Target, peptide methionine sulfoxide reductase MsrA: MEKATFAAGCFWGVQVKFARLDGVISTQVGFTGGHKENPTYEEVCSDETGHAEAVEVTFDPEKISYEQLLDVFWSIGKGVDVGSQYRSAIFYHSEEQKKLAEKSKPPLAVTKIVPASTFWRAEEYHQEYYKKTGRCGC

Starting minibinder, 65 residues: PPPFDPNNPAAVARHRRRMRRLIRRLLRKARAGDPTVTPETVDMLRDVFYAVGLRDSFEELRRAI

The predicted pose of the binder on its target:
């Protein structure tokens, strides 16, 4: 199993796009890329923690490639510069992931490609939000 | 769905103010022709804006793209 971590706006909808993929074993939503330990959602909303809303994807690389996950990520968009919480970012877990992410970056994308750091799981209320509430995130 | 405790009115007000600032910034970028402001990028925030009563502002943003 391998991990991939993506930020692409509100993590409720982003989680849906990855959780439905064959070869994805599990997903969680949370906060990463900032400096505050054990951040609450309210703290992240202040934009003072430096954290992004992100989805951590656990996948089977024999069933789905990191490159296929990148295709899904870029289908969400190229990002918009809107502060830290909703930023577009790829948090790589290896030099191979970094290389593939950089190669995949389309023109005009504002996405930051940075090393993965501690992933702070968001409160259970946020996990699988659209699935639990019956709303479509597609 | 509330992103935080709805019984904390200061937290609700702070979040609404942040979201209003965010949507105004996106509107300015869209009107300036910023190519990163696209239906795909802003639609990921639609439910966040709707939850704080900014439906009309979001619809204005979508029209500006």
């Amino acid at each position: 199993m391998e991990k991939a971590t993506f930020a692409a706006g509100c993590f409720w909808g982003v989680q849906v796009k990855f959780a439905r993929l064959d070869g994805v074993i599990s997903t969680q939503v949370g906060f990463t890329g900032g400096h505050k330990e054990n951040p609450t959602y309210e703290e992240v909303c202040s934009d003072e923690t430096g954290h992004a809303e992100a989805v951590e994807v656990t996948f089977d690389p024999e069933k789905i490639s990191y490159e296929q996950l990148l295709d899904v990520f870029w289908s969400i968009g190229k990002g918009v510069d809107v502060g830290s919480q909703y930023r577009s970012a790829i948090f790589y877990h290896s030099e191979e992931q970094k290389k593939l992410a950089e190669k995949s970056k389309p023109p005009l994308a504002v996405t930051k490609i940075v090393p993965a750091s501690t992933f702070w799981r968001a409160e259970e209320y946020h996990q699988e939000y659209y699935k639990k509430t019956g709303r479509c995130g597609c | 769905p509330p992103p935080f405790d709805p019984n904390n009115p200061a937290a609700v007000a702070r979040h609404r103010r942040r979201m209003r600032r965010l949507i105004r910034r996106l509107l300015r970028k869209a009107r300036a022709g910023d190519p990163t402001v696209t239906p795909e990028t802003v639609d990921m925030l639609r439910d966040v804006f709707y939850a704080v009563g900014l439906r009309d502002s979001f619809e204005e943003l979508r029209r500006a793209i």

The site on MsrA comprised residues from the stretches A8–V14, T40–D47, I76–Y86, E123–Y130 and R135–G137. These helices and loops presented aromatic rings, glycine-rich backbone and several charged side chains. All structures and outcomes described here were computed, and no binding was measured.

## Candidate 1

The binder carrying N8→H in the N-terminal loop and R18→T in helix 1 roughly matched the starting design in predicted binding. Neither design could be placed reliably on the target, so there were no contacts to compare. The starting design remained the incumbent, the best so far and the parent of the next candidate.

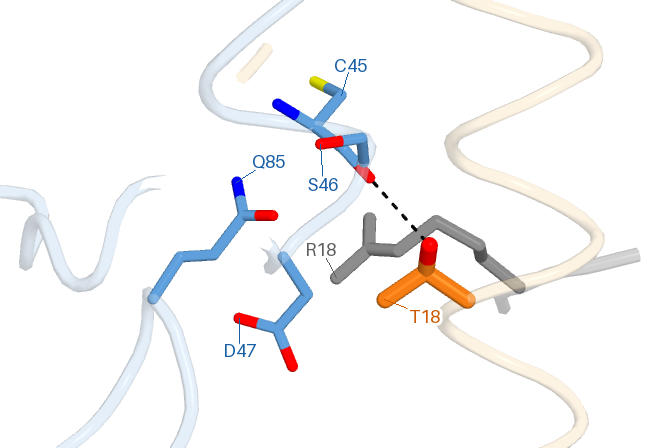
R18→T near target C45, S46 and D47, with the old side chain gray, the new one orange and target residues blue. Throughout, dashed lines are the polar contacts of just the one model drawn; the text follows the consensus of the predictions, so the two can differ.

## Candidate 2

When M44→N was applied in helix 2, predicted binding strengthened. The binder now adopted a defined pose, with N44 grazing target A8 and C10. A compact amide may have suited the backbone of this loop better than a long, nonpolar methionine. The swap was kept.

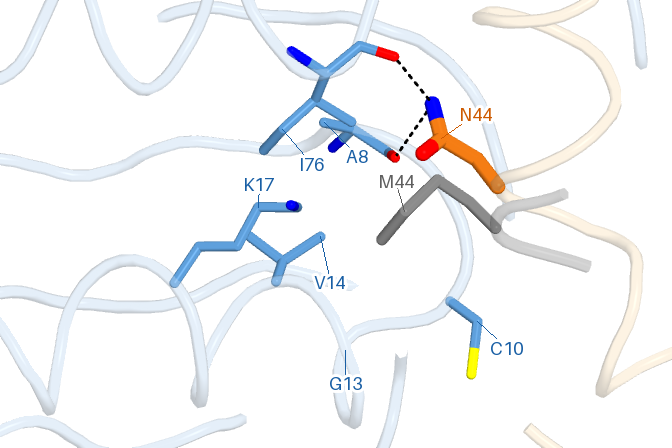
M44→N near target A8, C10 and G13.

## Candidate 3

With P3→M introduced in the N-terminal loop, computed affinity held about steady. Proline had rested on target Y125, whereas methionine reached target W12 and Y41. Binder P1 and P2 lost their contacts with those same rings, suggesting an even trade. The incumbent stood.

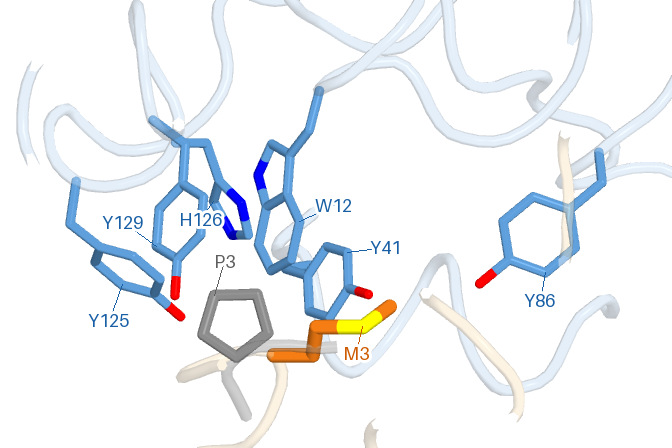
P3→M near target W12, Y41 and Y125.

## Candidate 4

Following L54→D in helix 3, the modelled complex showed impaired binding. L54 had made no consistent target contact, yet the candidate lacked a reliable pose and was dropped. Replacing leucine with a charge may have disturbed the binder's own fold.

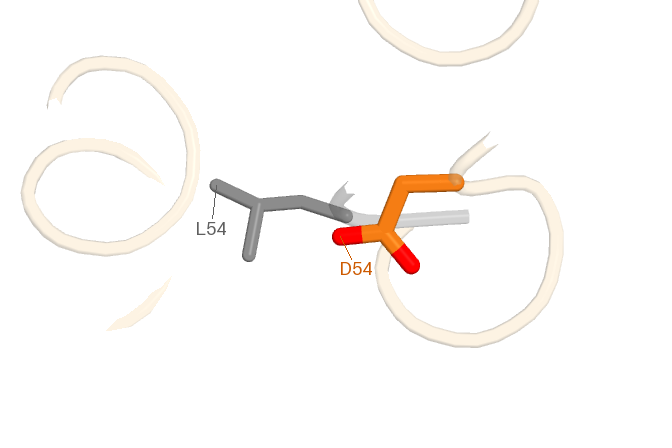
L54→D, with no target residue close enough to draw.

## Candidate 5

The swap M19→F in helix 1 fell below the incumbent in predicted binding. Both side chains lay against target Y86. Binder T36 gained target V80, but P1, P2 and V48 lost target Y41, W12 and Y86, respectively. The rigid ring perhaps cost more packing than it added, and it was not kept.

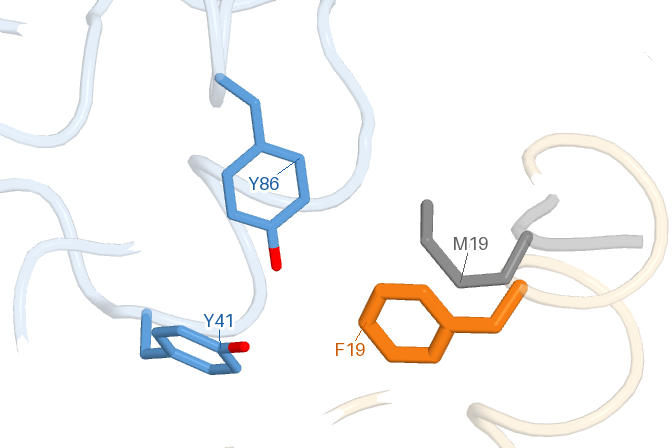
M19→F near target Y41 and Y86.

## Candidate 6

The binder carrying T41→I in helix 2 was predicted to outperform the incumbent by a wide margin. Threonine had touched target V80, while isoleucine settled against target G77 and G79. Binder R46 also gained a hydrogen bond to the backbone of target C136. A larger aliphatic group plausibly fitted the glycine-rich loop better than a small polar one. The swap was carried forward.

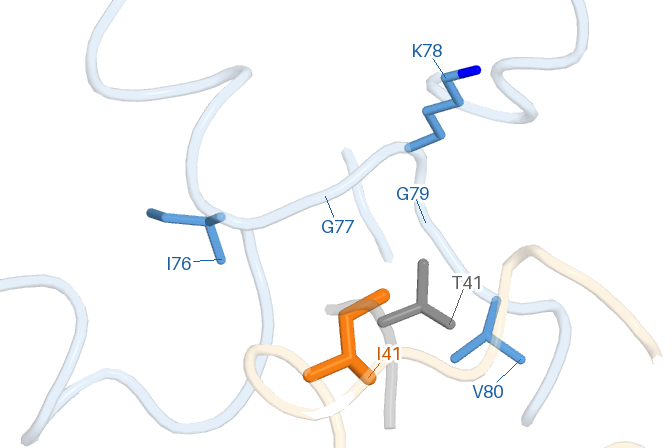
T41→I near target G77, G79 and V80.

## Candidate 7

When T36→Q in the loop after helix 1 and N44→Y in helix 2 were applied, predicted binding weakened sharply. In the incumbent, N44 packed against target G9 and C10 and hydrogen-bonded to the C10 backbone. Tyrosine bonded instead to the backbone of target G9 and Y86, and the pose shifted. Binder R18 lost its salt bridge to target D47, L22 left target Y86, and Q36 lacked threonine's faint contacts. The bulky ring may have displaced the binder, although the swaps were not separated. Both were discarded.

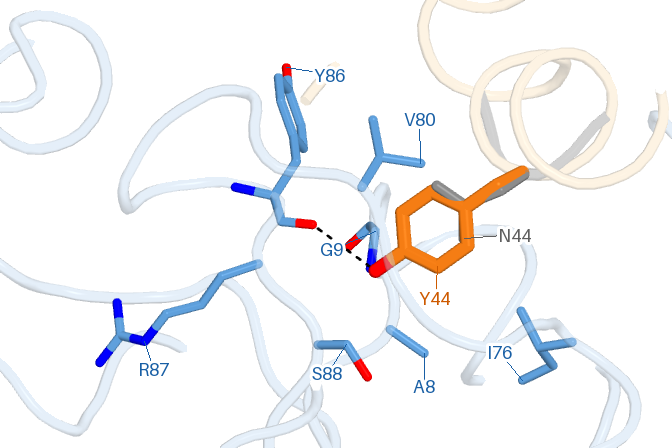
N44→Y near target G9, I76 and Y86, with the old binder laid onto the new pose.

## Candidate 8

With R18→L in helix 1 and N44→S in helix 2 introduced, computed affinity fell steeply. No dependable pose remained. R18 had bonded to the backbone of target C45 and paired with target D47, neither of which a leucine side chain can do, and serine was perhaps too short to replace asparagine. Either loss could have been responsible, and the incumbent stood.

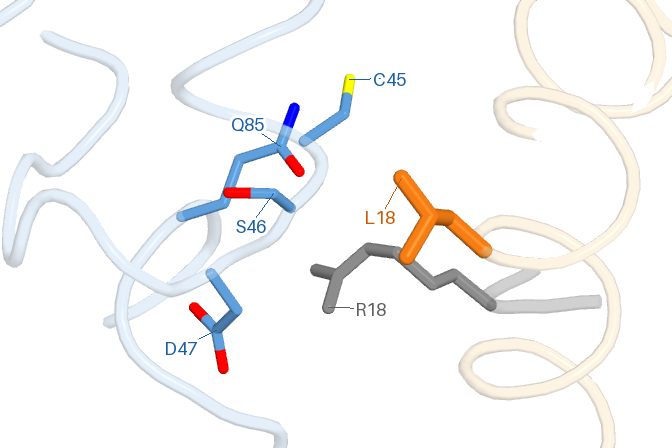
R18→L near target C45, S46 and D47.

## Candidate 9

Following N44→V alone, predicted binding was severely impaired. The binder again had no reliable placement. Valine's branched, nonpolar side chain cannot reproduce the hydrogen bond to the target C10 backbone, suggesting that both the shape and the polarity of asparagine mattered. N44 was retained.

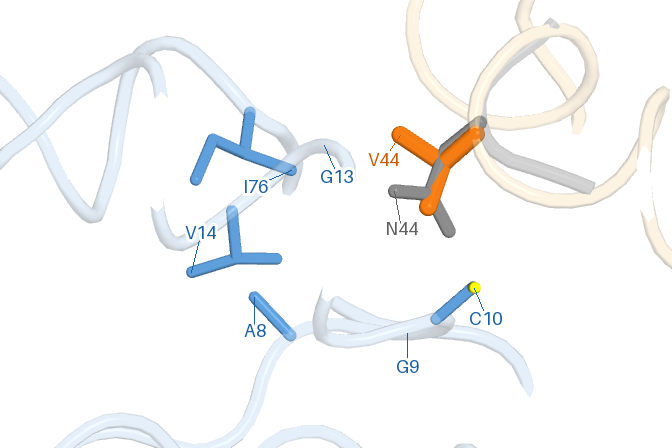
N44→V near target G9 and C10, with the variant laid onto the earlier design's pose.

## Candidate 10

The swap I41→Y in helix 2 underperformed the incumbent in modelled binding. Tyrosine left target G77 and G79 for V80 and a hydrogen bond to the Y86 backbone. Despite new contacts with target V82, binder N44 lost target G9 and V48 lost target Y86. The ring was probably too large to preserve the neighbouring fit, and isoleucine stayed.

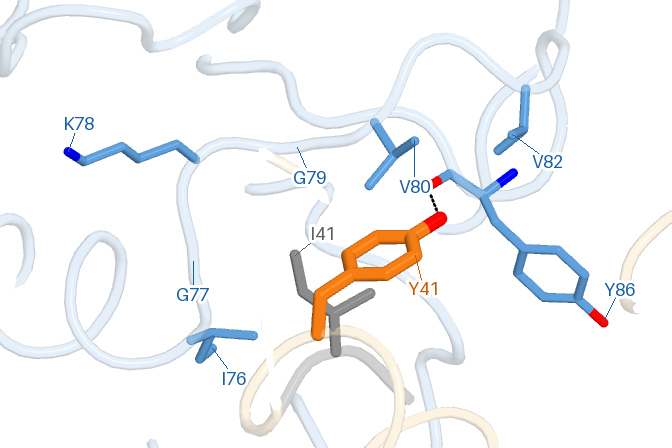
I41→Y near target G77, G79, V80 and Y86.

## Candidate 11

The binder carrying H15→I and M19→F, both in helix 1, surpassed the incumbent in predicted binding. Histidine had only brushed target Y41 and C45, whereas isoleucine packed against both and against E42. F19 kept target Y86 and added C45. Binder K29 gained target V82, while R46 and V48 lost target C136 and Y86, respectively.

M19→F had been unfavourable alone, so either I15 supplied the gain or phenylalanine depended on its new context, which also included I41. Both swaps were kept.

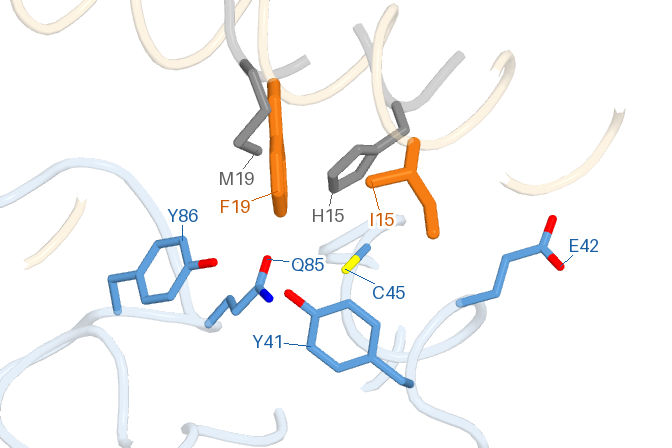
H15→I and M19→F near target Y41, E42, C45 and Y86.

## Candidate 12

When R25→E in helix 1 and V48→P in helix 2 were applied, modelled binding strengthened. Glutamate still touched target V82 but gave up arginine's hydrogen bonds to the target D81 and V82 backbone. Proline, like valine, lay against target C10 and W12.

The new contacts arose in the N-terminal loop: binder P1 met target E43, P6 met target Y125, and the F4 backbone bonded to target E123. Proline may have reshaped helix 2 enough to let that loop settle, but neither swap was tested alone. Both entered the incumbent.

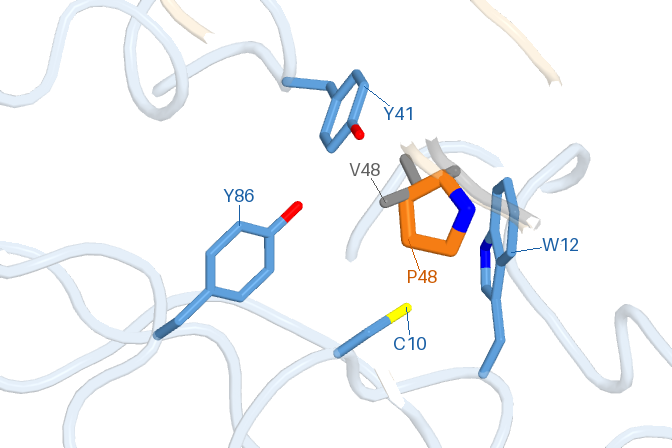
V48→P near target C10 and W12.

## Candidate 13

With E40→L and P48→M introduced in helix 2, predicted affinity dropped greatly. Position 40 only skimmed the target around I76, before and after. Methionine kept target W12 but exchanged C10 for Y41, and binder P1 and F4 lost contacts with target E43, E123 and Y125. A longer side chain at 48 may have crowded the N-terminal loop, though L40 could have contributed. Neither swap was kept.

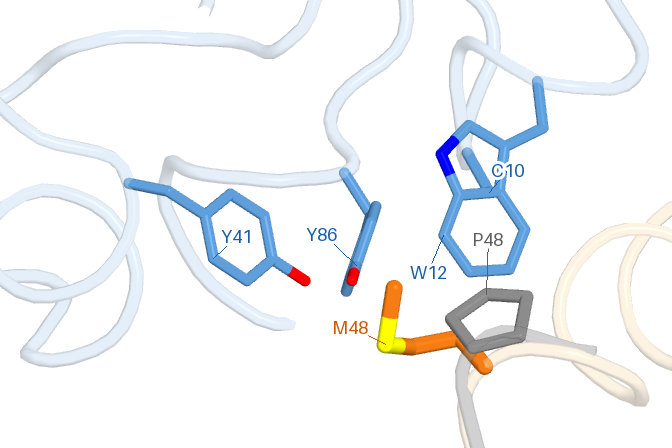
P48→M near target C10, W12 and Y41.

## Candidate 14

Following P48→H, the complex showed poorer computed binding. Histidine retained target C10 and W12, added F11, and hydrogen-bonded to target Y41 and Y86, while binder F19 lost target Q85. The extra contacts may not have repaid the cost of burying a larger, polar ring. Proline stayed.

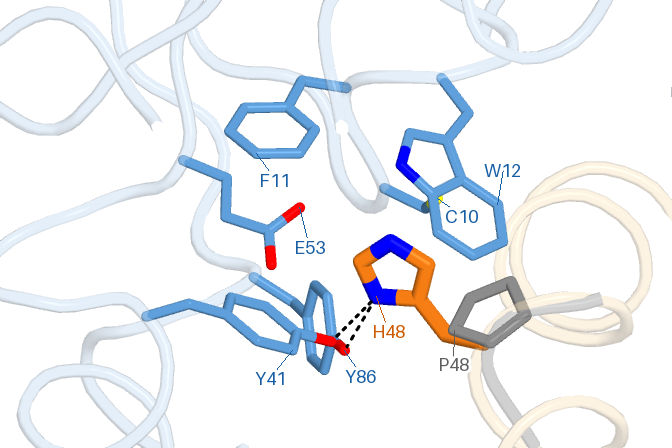
P48→H near target C10, W12, Y41 and Y86.

## Candidate 15

The pair I41→T and P48→F in helix 2 stood far below the incumbent in predicted binding. Threonine kept target G79 but lost V80, which I41 had touched in this incumbent. Phenylalanine traded target C10 for Y41, and binder D47 came away from target W12. Reversing an earlier gain and enlarging position 48 could both have hurt, and the pair was dropped.

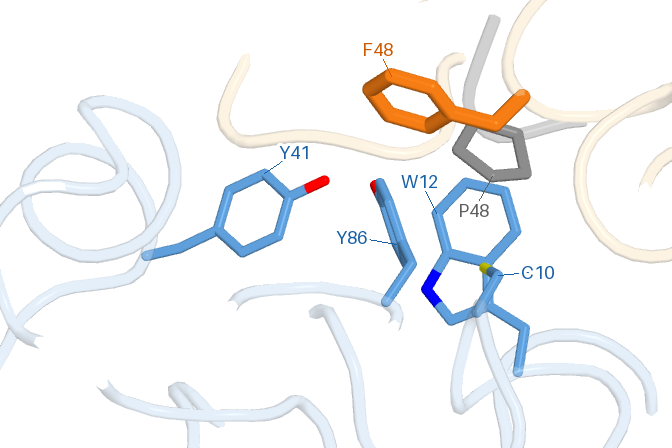
P48→F near target C10, W12 and Y41.

## Candidate 16

The binder carrying P6→I in the N-terminal loop and I41→L in helix 2 was expected to bind about as well as the incumbent. I6 preserved the contact with target Y125, and L41 kept target V80 while losing G79. Both positions appeared to tolerate a similar aliphatic group. The incumbent was unchanged.

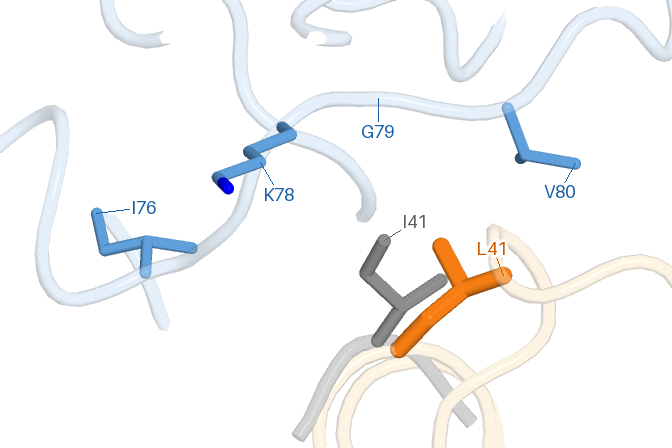
I41→L near target G79 and V80.

## Candidate 17

When F4→R in the N-terminal loop and K29→V in helix 1 were applied, predicted binding weakened. Arginine kept target Y125 but lacked F4's packing against target Y41 and its backbone bond to target E123. Binder P1 moved from target E43 to C10, F11 and W12. Valine, presumably too short, lost lysine's contacts with target V80 and V82. Either swap could explain the decline, and neither was kept.

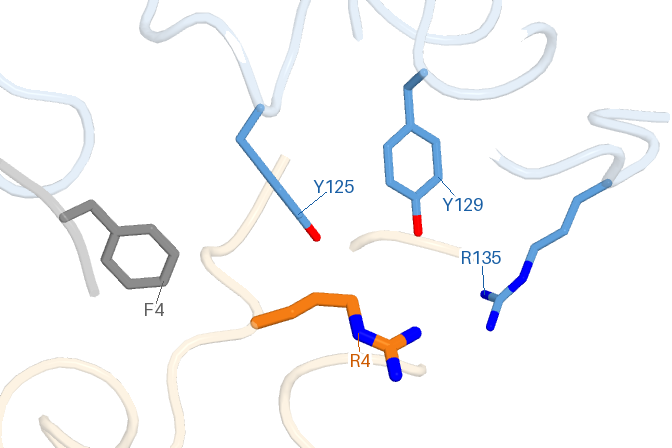
F4→R near target Y125, Y129 and R135, with the old binder laid onto the new pose.

## Candidate 18

With A11→Q introduced in helix 1, modelled affinity stayed about level. Alanine had scarcely reached target E42, whereas glutamine packed against it and formed a hydrogen bond. Binder L26 meanwhile lost target V80. Competition from water may have left the new bond worth little, and the incumbent stood.

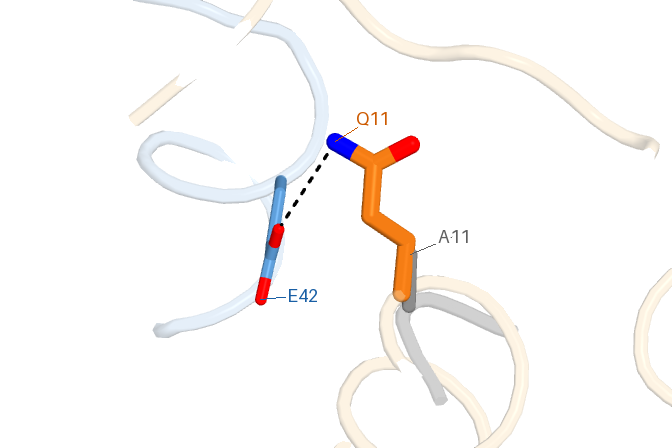
A11→Q near target E42.

## Candidate 19

Following Y50→F in helix 2, predicted binding was impaired. Neither ring made a persistent target contact, and the only loss was between binder P1 and target E43. The contacts did not readily explain why the hydroxyl mattered. Tyrosine was retained.

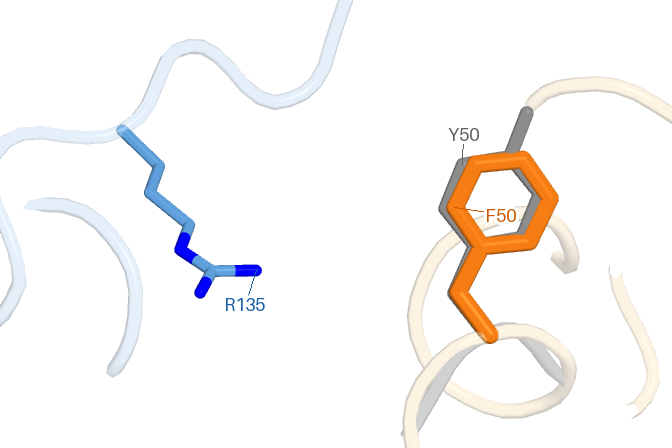
Y50→F near target R135.

## Final design and target preferences

Candidate 12 was the best overall, combining H15→I, M19→F, R25→E, T41→I, M44→N and V48→P. It was predicted to bind far better than the starting design, with a confidently modelled interface.

Final sequence: PPPFDPNNPAAVARIRRRFRRLIRELLRKARAGDPTVTPEIVDNLRDPFYAVGLRDSFEELRRAI

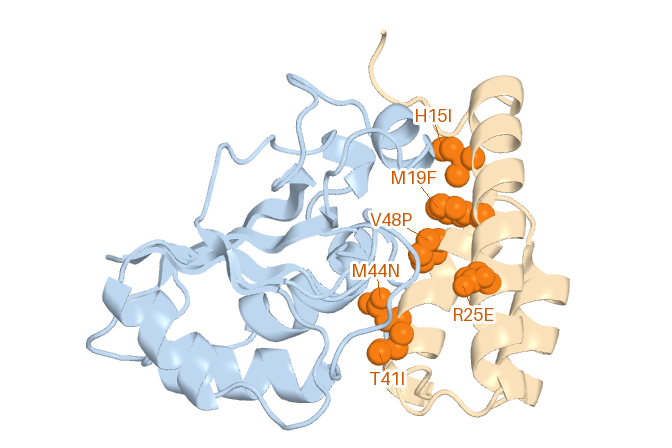
The final complex, with the target pale blue, the binder pale orange and side chains that differ from the start as orange spheres.

The predictions most clearly favoured asparagine at binder position 44, bonded to the target C10 backbone, and a medium aliphatic residue at 41, against target G79 and V80. Support for nonpolar I15 and F19 over target Y41, C45 and Y86 came from paired swaps. Compact P48, beside target C10 and W12, also arrived in a pair, but every candidate that enlarged it fared worse.

Around this core, the favoured model paired binder R14, R18 and D47 with the opposite charges of target E42, D47 and R135, respectively. It also placed aromatic F4 against target Y41 and Y125, and long side chains at binder 26 and 29 against target V80 and V82. The predictions disfavoured the other residues tried at 44, threonine or tyrosine at 41, aspartate at 54 and phenylalanine at 50, even though the last two positions made no steady contact with the target.